User: The target is the bacterial toxin HigB-1, and the binder is a 66-residue minibinder. Where do they meet?

Target sequence: MIQSFADKDSRAFFEGKRVRRLERVAGPLVRKLTQLDEADELRDLASVPGNRLERLHTGEYSIRVNQQMRIVFRWTDEGPSHVKVEDYH

Starting binder: MSVVEEFKRFLKNYREYLSEEDFEDMQGMLEFIMNIKSEHMRNLNIYHFSKYMEKYRKKFPEVPSQ

Backbone model:
Amino acid sequence: MIQSFADKDSRAFFEGKRVRRLERVAGPLVRKLTQLDEADELRDLASVPGNRLERLHTGEYSIRVNQQMRIVFRWTDEGPSHVKVEDYH
Amino acid sequence: MSVVEEFKRFLKNYREYLSEEDFEDMQGMLEFIMNIKSEHMRNLNIYHFSKYMEKYRKKFPEVPSQ
């Protein structure tokens, strides 16, 4: 279960609020957030080919939303934390 | 009629009007919704599927709802 968010937009979207910058990806985003929220271990995320689970230099992980957007998060014993939706750079 | 049956009927009736991207997103959501354990996440997925439906009903109001 998602423990925390790293920014207001990601939290607002998860809470069902309208978020302008996320509207174009809302469909794939809500599916990816659901997979993240229900994951018991990183393997659950890695087994989904479209996720393209990666470990970043920061020690955080990412899963793909689409060609332009990803979800970045920390993985803890309680589940994913500091979840944020961001553009690829 | 269940929400899932309503969504399946929408996709059938609107298939020709949906963009390829939106159809793929909606089809994926529909298959996924049946397996969601969290009530909050299930409701959030239903909400966003309904937003797609609202978009296309507004754009193509003459499509039968059957």

Reply: The site is mostly helical, taking in target F13 to E15, the adjoining loop, and a stretch from A26 to E38. The binder covers it with helices 2 and 3 and the loop between them. All structures and outcomes here are computed predictions, with no binding measurements behind them.

User: I'm thinking about L44M for the binder. Is it worth it?

Reply: Probably, yes: a gain in binding is predicted. On binder helix 3, L44 rests against target F14 and V30. Methionine keeps V30 and trades F14 for F13 and G16, so its longer, flexible chain may fit this patch more easily. L44M is carried forward.

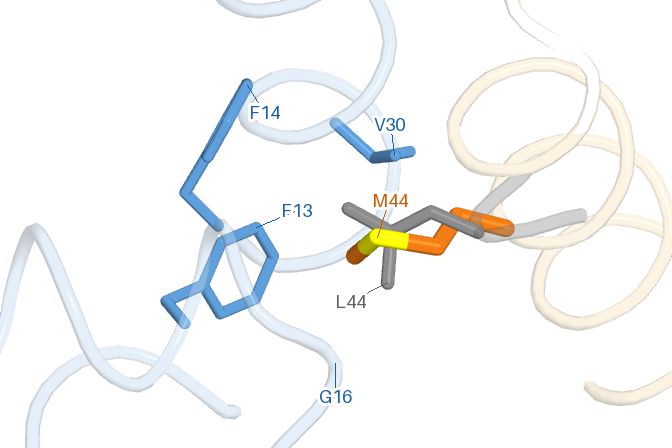
L44M is shown with the old side chain gray, the new one orange, and target F13, F14, G16 and V30 blue. These views use one predicted model apiece and draw its polar contacts as dashes; the description keeps to bonds found in a majority of the models.

User: Give a verdict on F32W: tighter, looser or the same?

Reply: Looser, by prediction. F32 on binder helix 2 lies against target R31 and T34, and tryptophan adds Q35. Binder M29 gains target R31, while binder D25 loses target G27. These contacts don't explain the decline. F32 stays.

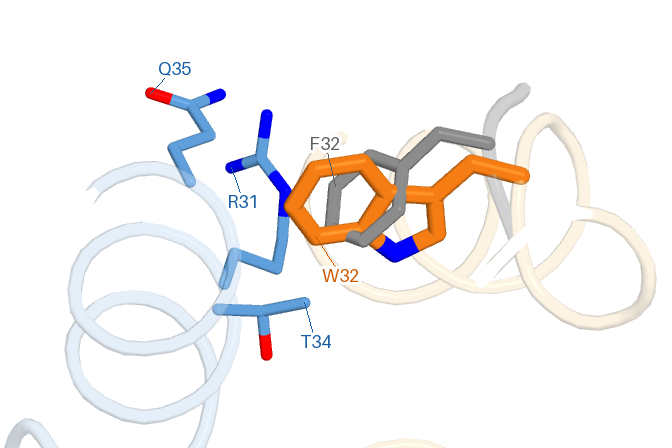
F32W is shown beside target R31, T34 and Q35.

User: Any binding penalty from K37R, M41A and Y52N together?

Reply: Yes, a large predicted penalty. In the binder loop, K37R loses a backbone hydrogen bond to target E38, as does its neighbour S38. On helix 3, M41A keeps target F14 but loses T34, and Y52N gives up a faint touch on G27 and P28. No single mutation can be blamed, and none is kept.

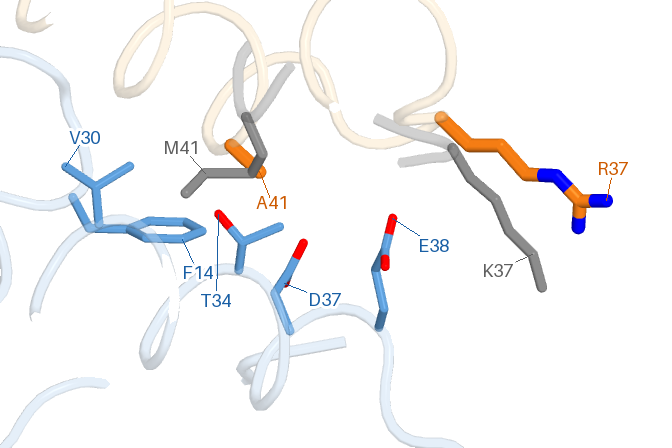
M41A and K37R are shown with target F14, V30, T34, D37 and E38.

User: Should the I36W mutant bind worse than the best design so far?

Reply: Yes, it is expected to bind far worse. I36 in the binder loop sits against target T34, and with tryptophan the binder cannot be placed reliably. The bulky ring may not fit there. The design still carries only L44M.

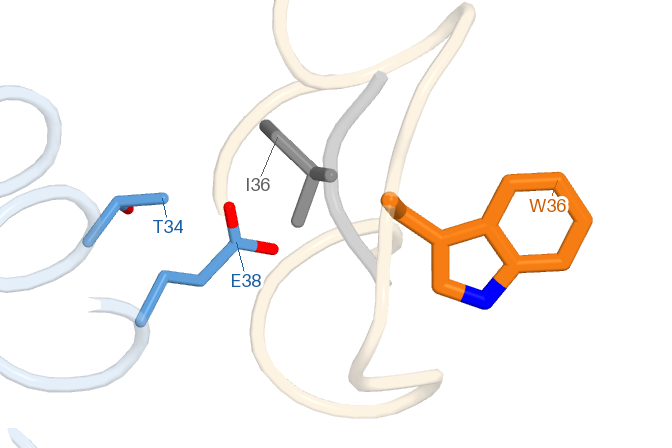
I36W is shown near target T34 and E38.

User: For M29I, which way does binding move, if at all?

Reply: Sharply downward, in the prediction. M29 on binder helix 2 touches target G27. Isoleucine meets target R31 instead, and binder D25 also loses G27. A shorter, branched chain may fit poorly against this target helix. M29 stays.

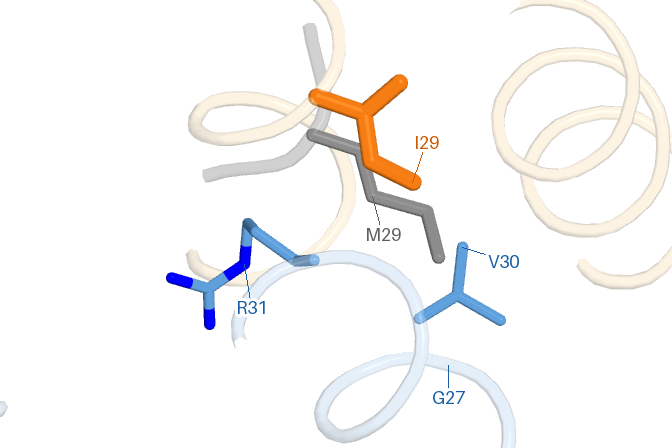
M29I is shown with target G27, V30 and R31.

User: What's the binding outcome of I36T?

Reply: A predicted improvement. This binder loop residue swaps packing against target T34 for a hydrogen bond to E38, so a small hydroxyl group plausibly suits the acidic neighbour. Binder K37 lets go of E38 and binder D25 of G27, but binder M29, F32 and H40 gain target R31, Q35 and F14, respectively. I36T joins L44M in the best design so far.

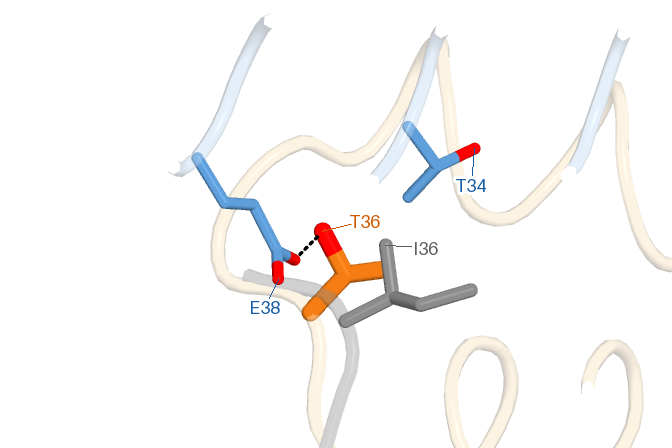
I36T is shown beside target T34 and E38.

User: Is D25E worth making?

Reply: Probably not; binding is predicted to fall. D25 on binder helix 2 contacts target P28 and forms a salt bridge with R31. Glutamate does the same, so the contacts leave the loss unexplained, though a longer chain may cost more to hold still. D25 stays.

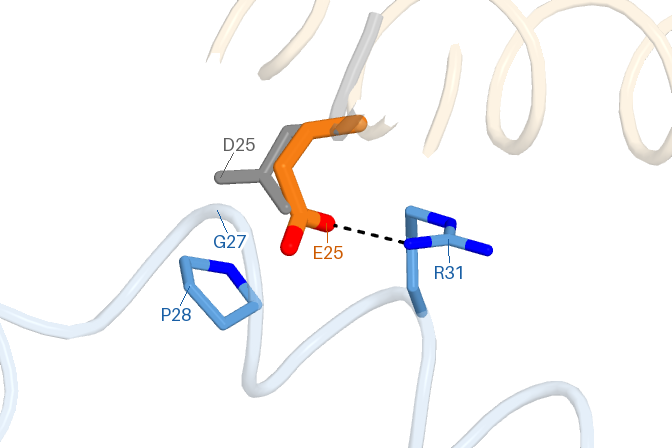
D25E is shown with target G27, P28 and R31.

User: Your verdict on M44Y: tighter, looser or the same?

Reply: Much looser, as modelled. Binder M44 nestles among target F13, G16 and V30, whereas the tyrosine mutant has no dependable bound arrangement. A spot that accepts leucine or methionine may be too cramped for a rigid aromatic ring. The mutation is dropped.

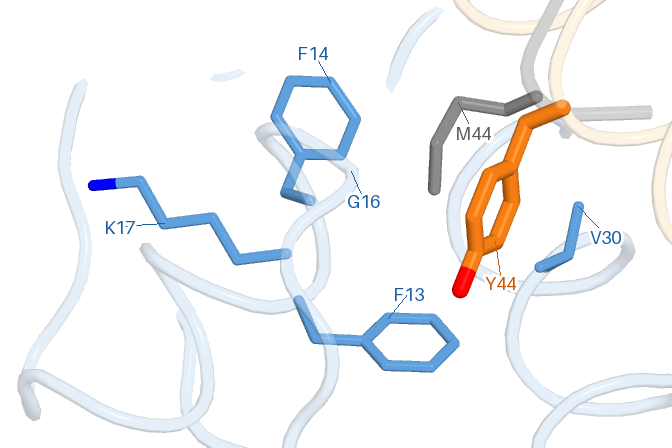
M44Y is shown among target F13, F14, G16, K17 and V30.

User: Does D25Y carry a binding penalty?

Reply: Yes, a heavy one is predicted. Tyrosine lies along target G27, P28 and R31, but the salt bridge disappears. Binder M29 and F32 also lose R31, while binder Y47 reaches target G16 and K17. The ring may shift the binder as well as depriving the arginine of its charged partner. D25 is retained.

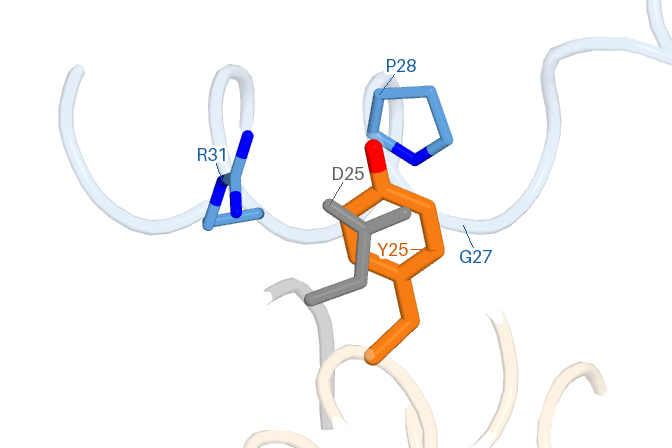
D25Y is shown next to target G27, P28 and R31.

User: Should the F32Y mutant bind worse than the best design so far?

Reply: No, it is predicted to bind about the same. In the current design, either ring rests on target R31, T34, Q35 and E38. The added hydroxyl makes no new hydrogen bond to the target and seems to contribute little. F32 remains.

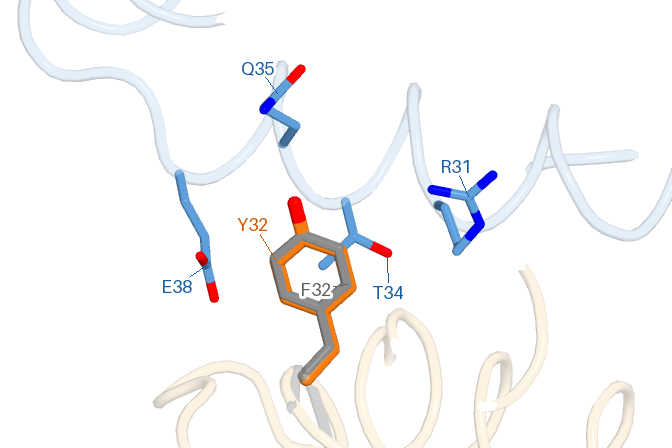
F32Y is shown with target R31, T34, Q35 and E38.

User: For N45E, indicate the direction of any change in binding.

Reply: Steeply downward, by prediction. N45 on binder helix 3 hydrogen-bonds to target T34, and the glutamate mutant finds no convincing position on the target. Glutamate is longer, charged and lacks the amide's hydrogen bond donor, any of which could spoil that pairing. N45 stays.

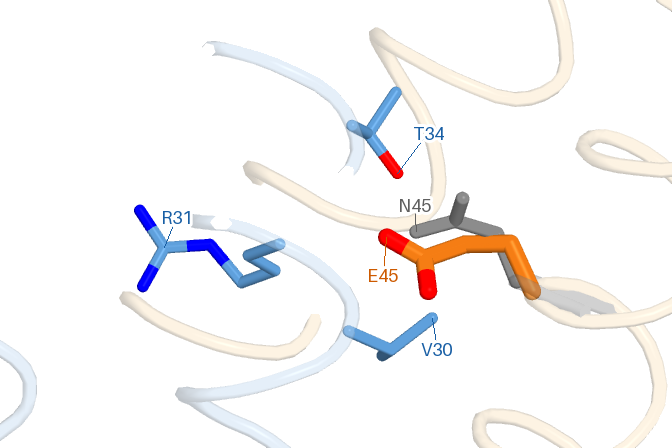
The N45E mutant is laid onto the earlier design's pose, beside target V30, R31 and T34.

User: What does Y52K do to binding?

Reply: No meaningful shift is predicted. Y52 on binder helix 3 touches target G27, while lysine makes no lasting contact. Binder D25 picks up G27 and binder M29 picks up target V30, so the tyrosine's contribution may be small or easily replaced. Y52K is not carried forward.

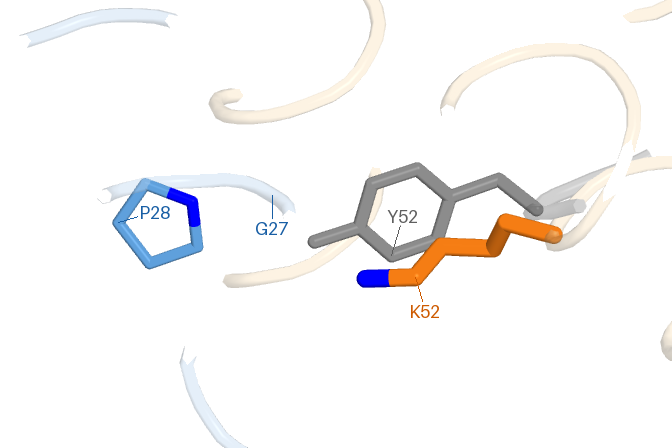
Y52K is shown near target G27 and P28.

User: How about E24K, F32T and N45H together? Worth it?

Reply: Probably not; binding is predicted to fall a long way. On binder helix 2, E24 only grazes target R31, but F32 covers a stretch from R31 to E38, and N45 on helix 3 bonds to T34. The mutant's placement is too uncertain to describe new contacts, and the mutations' effects cannot be separated here. All are discarded.

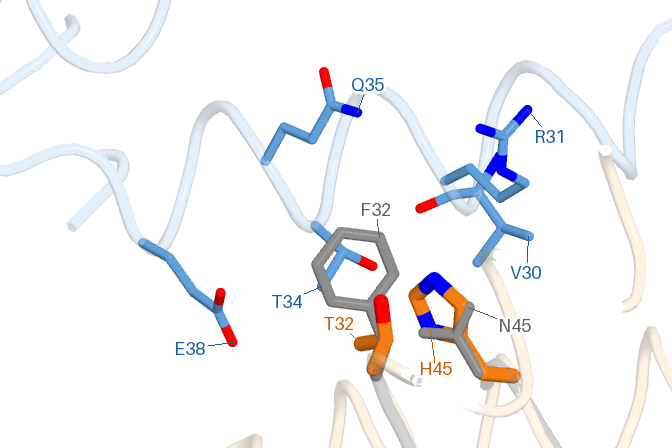
F32T and N45H are laid onto the earlier design's pose, with target V30, R31, T34, Q35 and E38.

User: Give a verdict on D25N, F32W and M44L combined: tighter, looser or the same?

Reply: Tighter, according to the prediction. Binder N25 replaces the salt bridge to target R31 with a hydrogen bond. Binder W32 keeps the phenylalanine's contacts and adds a hydrogen bond to the R31 backbone, which its ring NH makes possible. Binder L44 returns to target F14 and V30. Elsewhere, binder K37 regains its backbone bond to target E38, and binder M29 gains V30.

F32W alone is unfavorable in the earlier design, where it lacks that hydrogen bond, and methionine beats leucine at position 44 in the starting design. The surrounding residues therefore seem to matter, and no one mutation earns the credit. All three enter the best design so far.

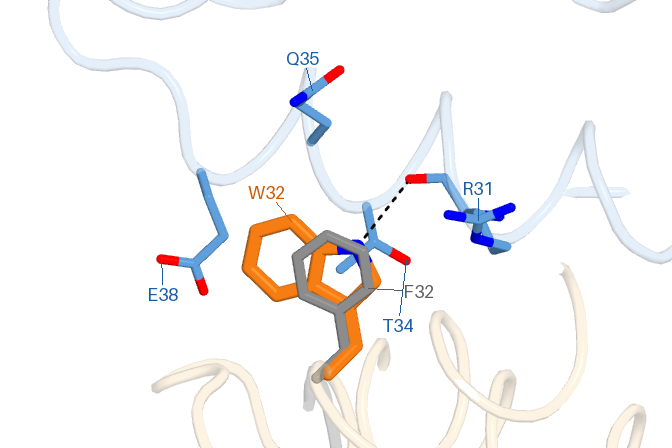
F32W is shown against target R31, T34, Q35 and E38.

User: Any binding penalty from N45H by itself?

Reply: Yes, a severe one is expected. Binder N45 still hydrogen-bonds to target T34 in this design, and histidine leaves no trustworthy model of the complex. Although histidine can form hydrogen bonds, its ring may be too large or point them the wrong way. N45 is kept.

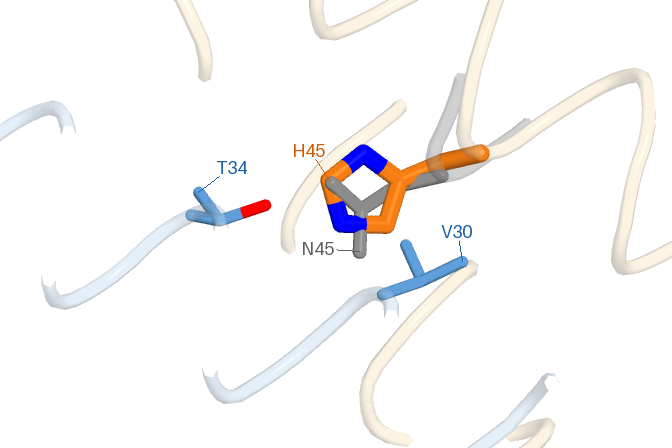
N45H is shown beside target V30 and T34.

User: Should the N45A mutant bind worse than the best design so far?

Reply: Yes, far worse in the prediction. Alanine's side chain cannot hydrogen-bond to target T34, and the binder's position again becomes uncertain. Since alanine is small, crowding alone is unlikely to explain this position's sensitivity. The mutation is dropped.

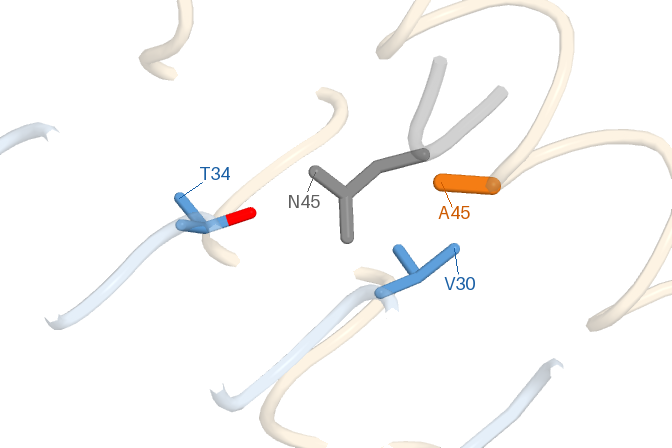
N45A is shown with target V30 and T34.

User: In which direction, if any, does N45Y move binding?

Reply: Strongly downward, as computed. A large ring replaces the amide that pairs with target T34, and no reliable bound structure emerges. Taken with glutamate, histidine and alanine, this suggests that the position needs both asparagine's size and its hydrogen bonding. N45 stays.

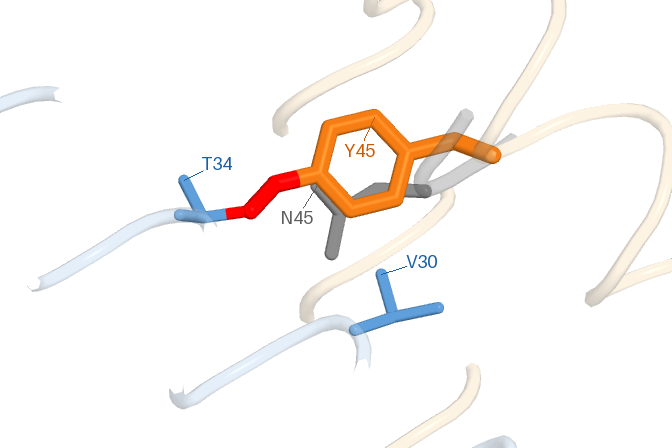
N45Y is shown near target V30 and T34.

User: What's the binding outcome of E24Q, M29Y and Y47L together?

Reply: A predicted reduction. Binder Y29 keeps target V30 and R31 and adds a hydrogen bond to the G27 backbone. E24Q loses a marginal contact with target R31, and Y47L on helix 3 goes from brushing target R18 to resting on G16.

Meanwhile, binder N25 stops packing against R31, binder W32 loses its bond to the R31 backbone, and binder H40 loses target E15. Those losses may outweigh the gains, but they cannot be assigned to one mutation. None is kept.

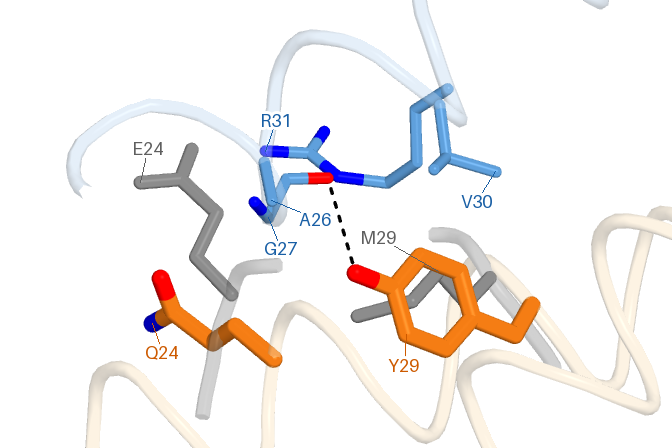
M29Y and E24Q are shown with target A26, G27, V30 and R31.

User: Which design is best overall?

Reply: The one carrying D25N, F32W and I36T, with position 44 back at its original leucine. It is predicted to bind far better than the starting binder, and its interface is modelled with confidence.

Final binder: MSVVEEFKRFLKNYREYLSEEDFENMQGMLEWIMNTKSEHMRNLNIYHFSKYMEKYRKKFPEVPSQ

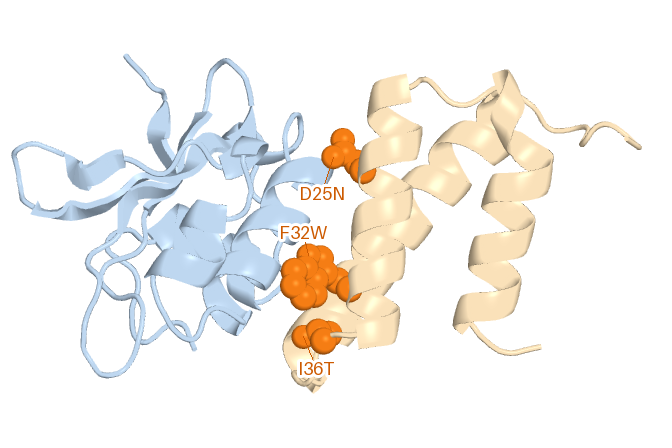
The whole final complex is shown with the target pale blue, the binder pale orange, and side chains that differ from the start as orange spheres.

User: What does this target want from a binder?

Reply: The predictions favor compact polar side chains facing target R31, T34 and E38, supplied by binder N25, N45 and T36, respectively. Asparagine at 45 is the clearest requirement, since every replacement tried fares far worse. They also favor an aromatic ring at binder position 32 along the target helix, with tryptophan succeeding in the company of N25, T36 and L44.

Flexible nonpolar chains suit the area around target V30: methionine at binder position 29, and leucine or methionine at 44. Binder H40, M41 and H48 complete the cover around target F13 and F14, though none is tested alone, while binder Y52 appears replaceable by lysine.

The predictions argue against bulky aromatics at binder positions 25, 36 and 44, glutamate at 25, and isoleucine at 29. They also caution against judging a mutation by the contacts it adds, because neighbouring contacts can be lost at the same time.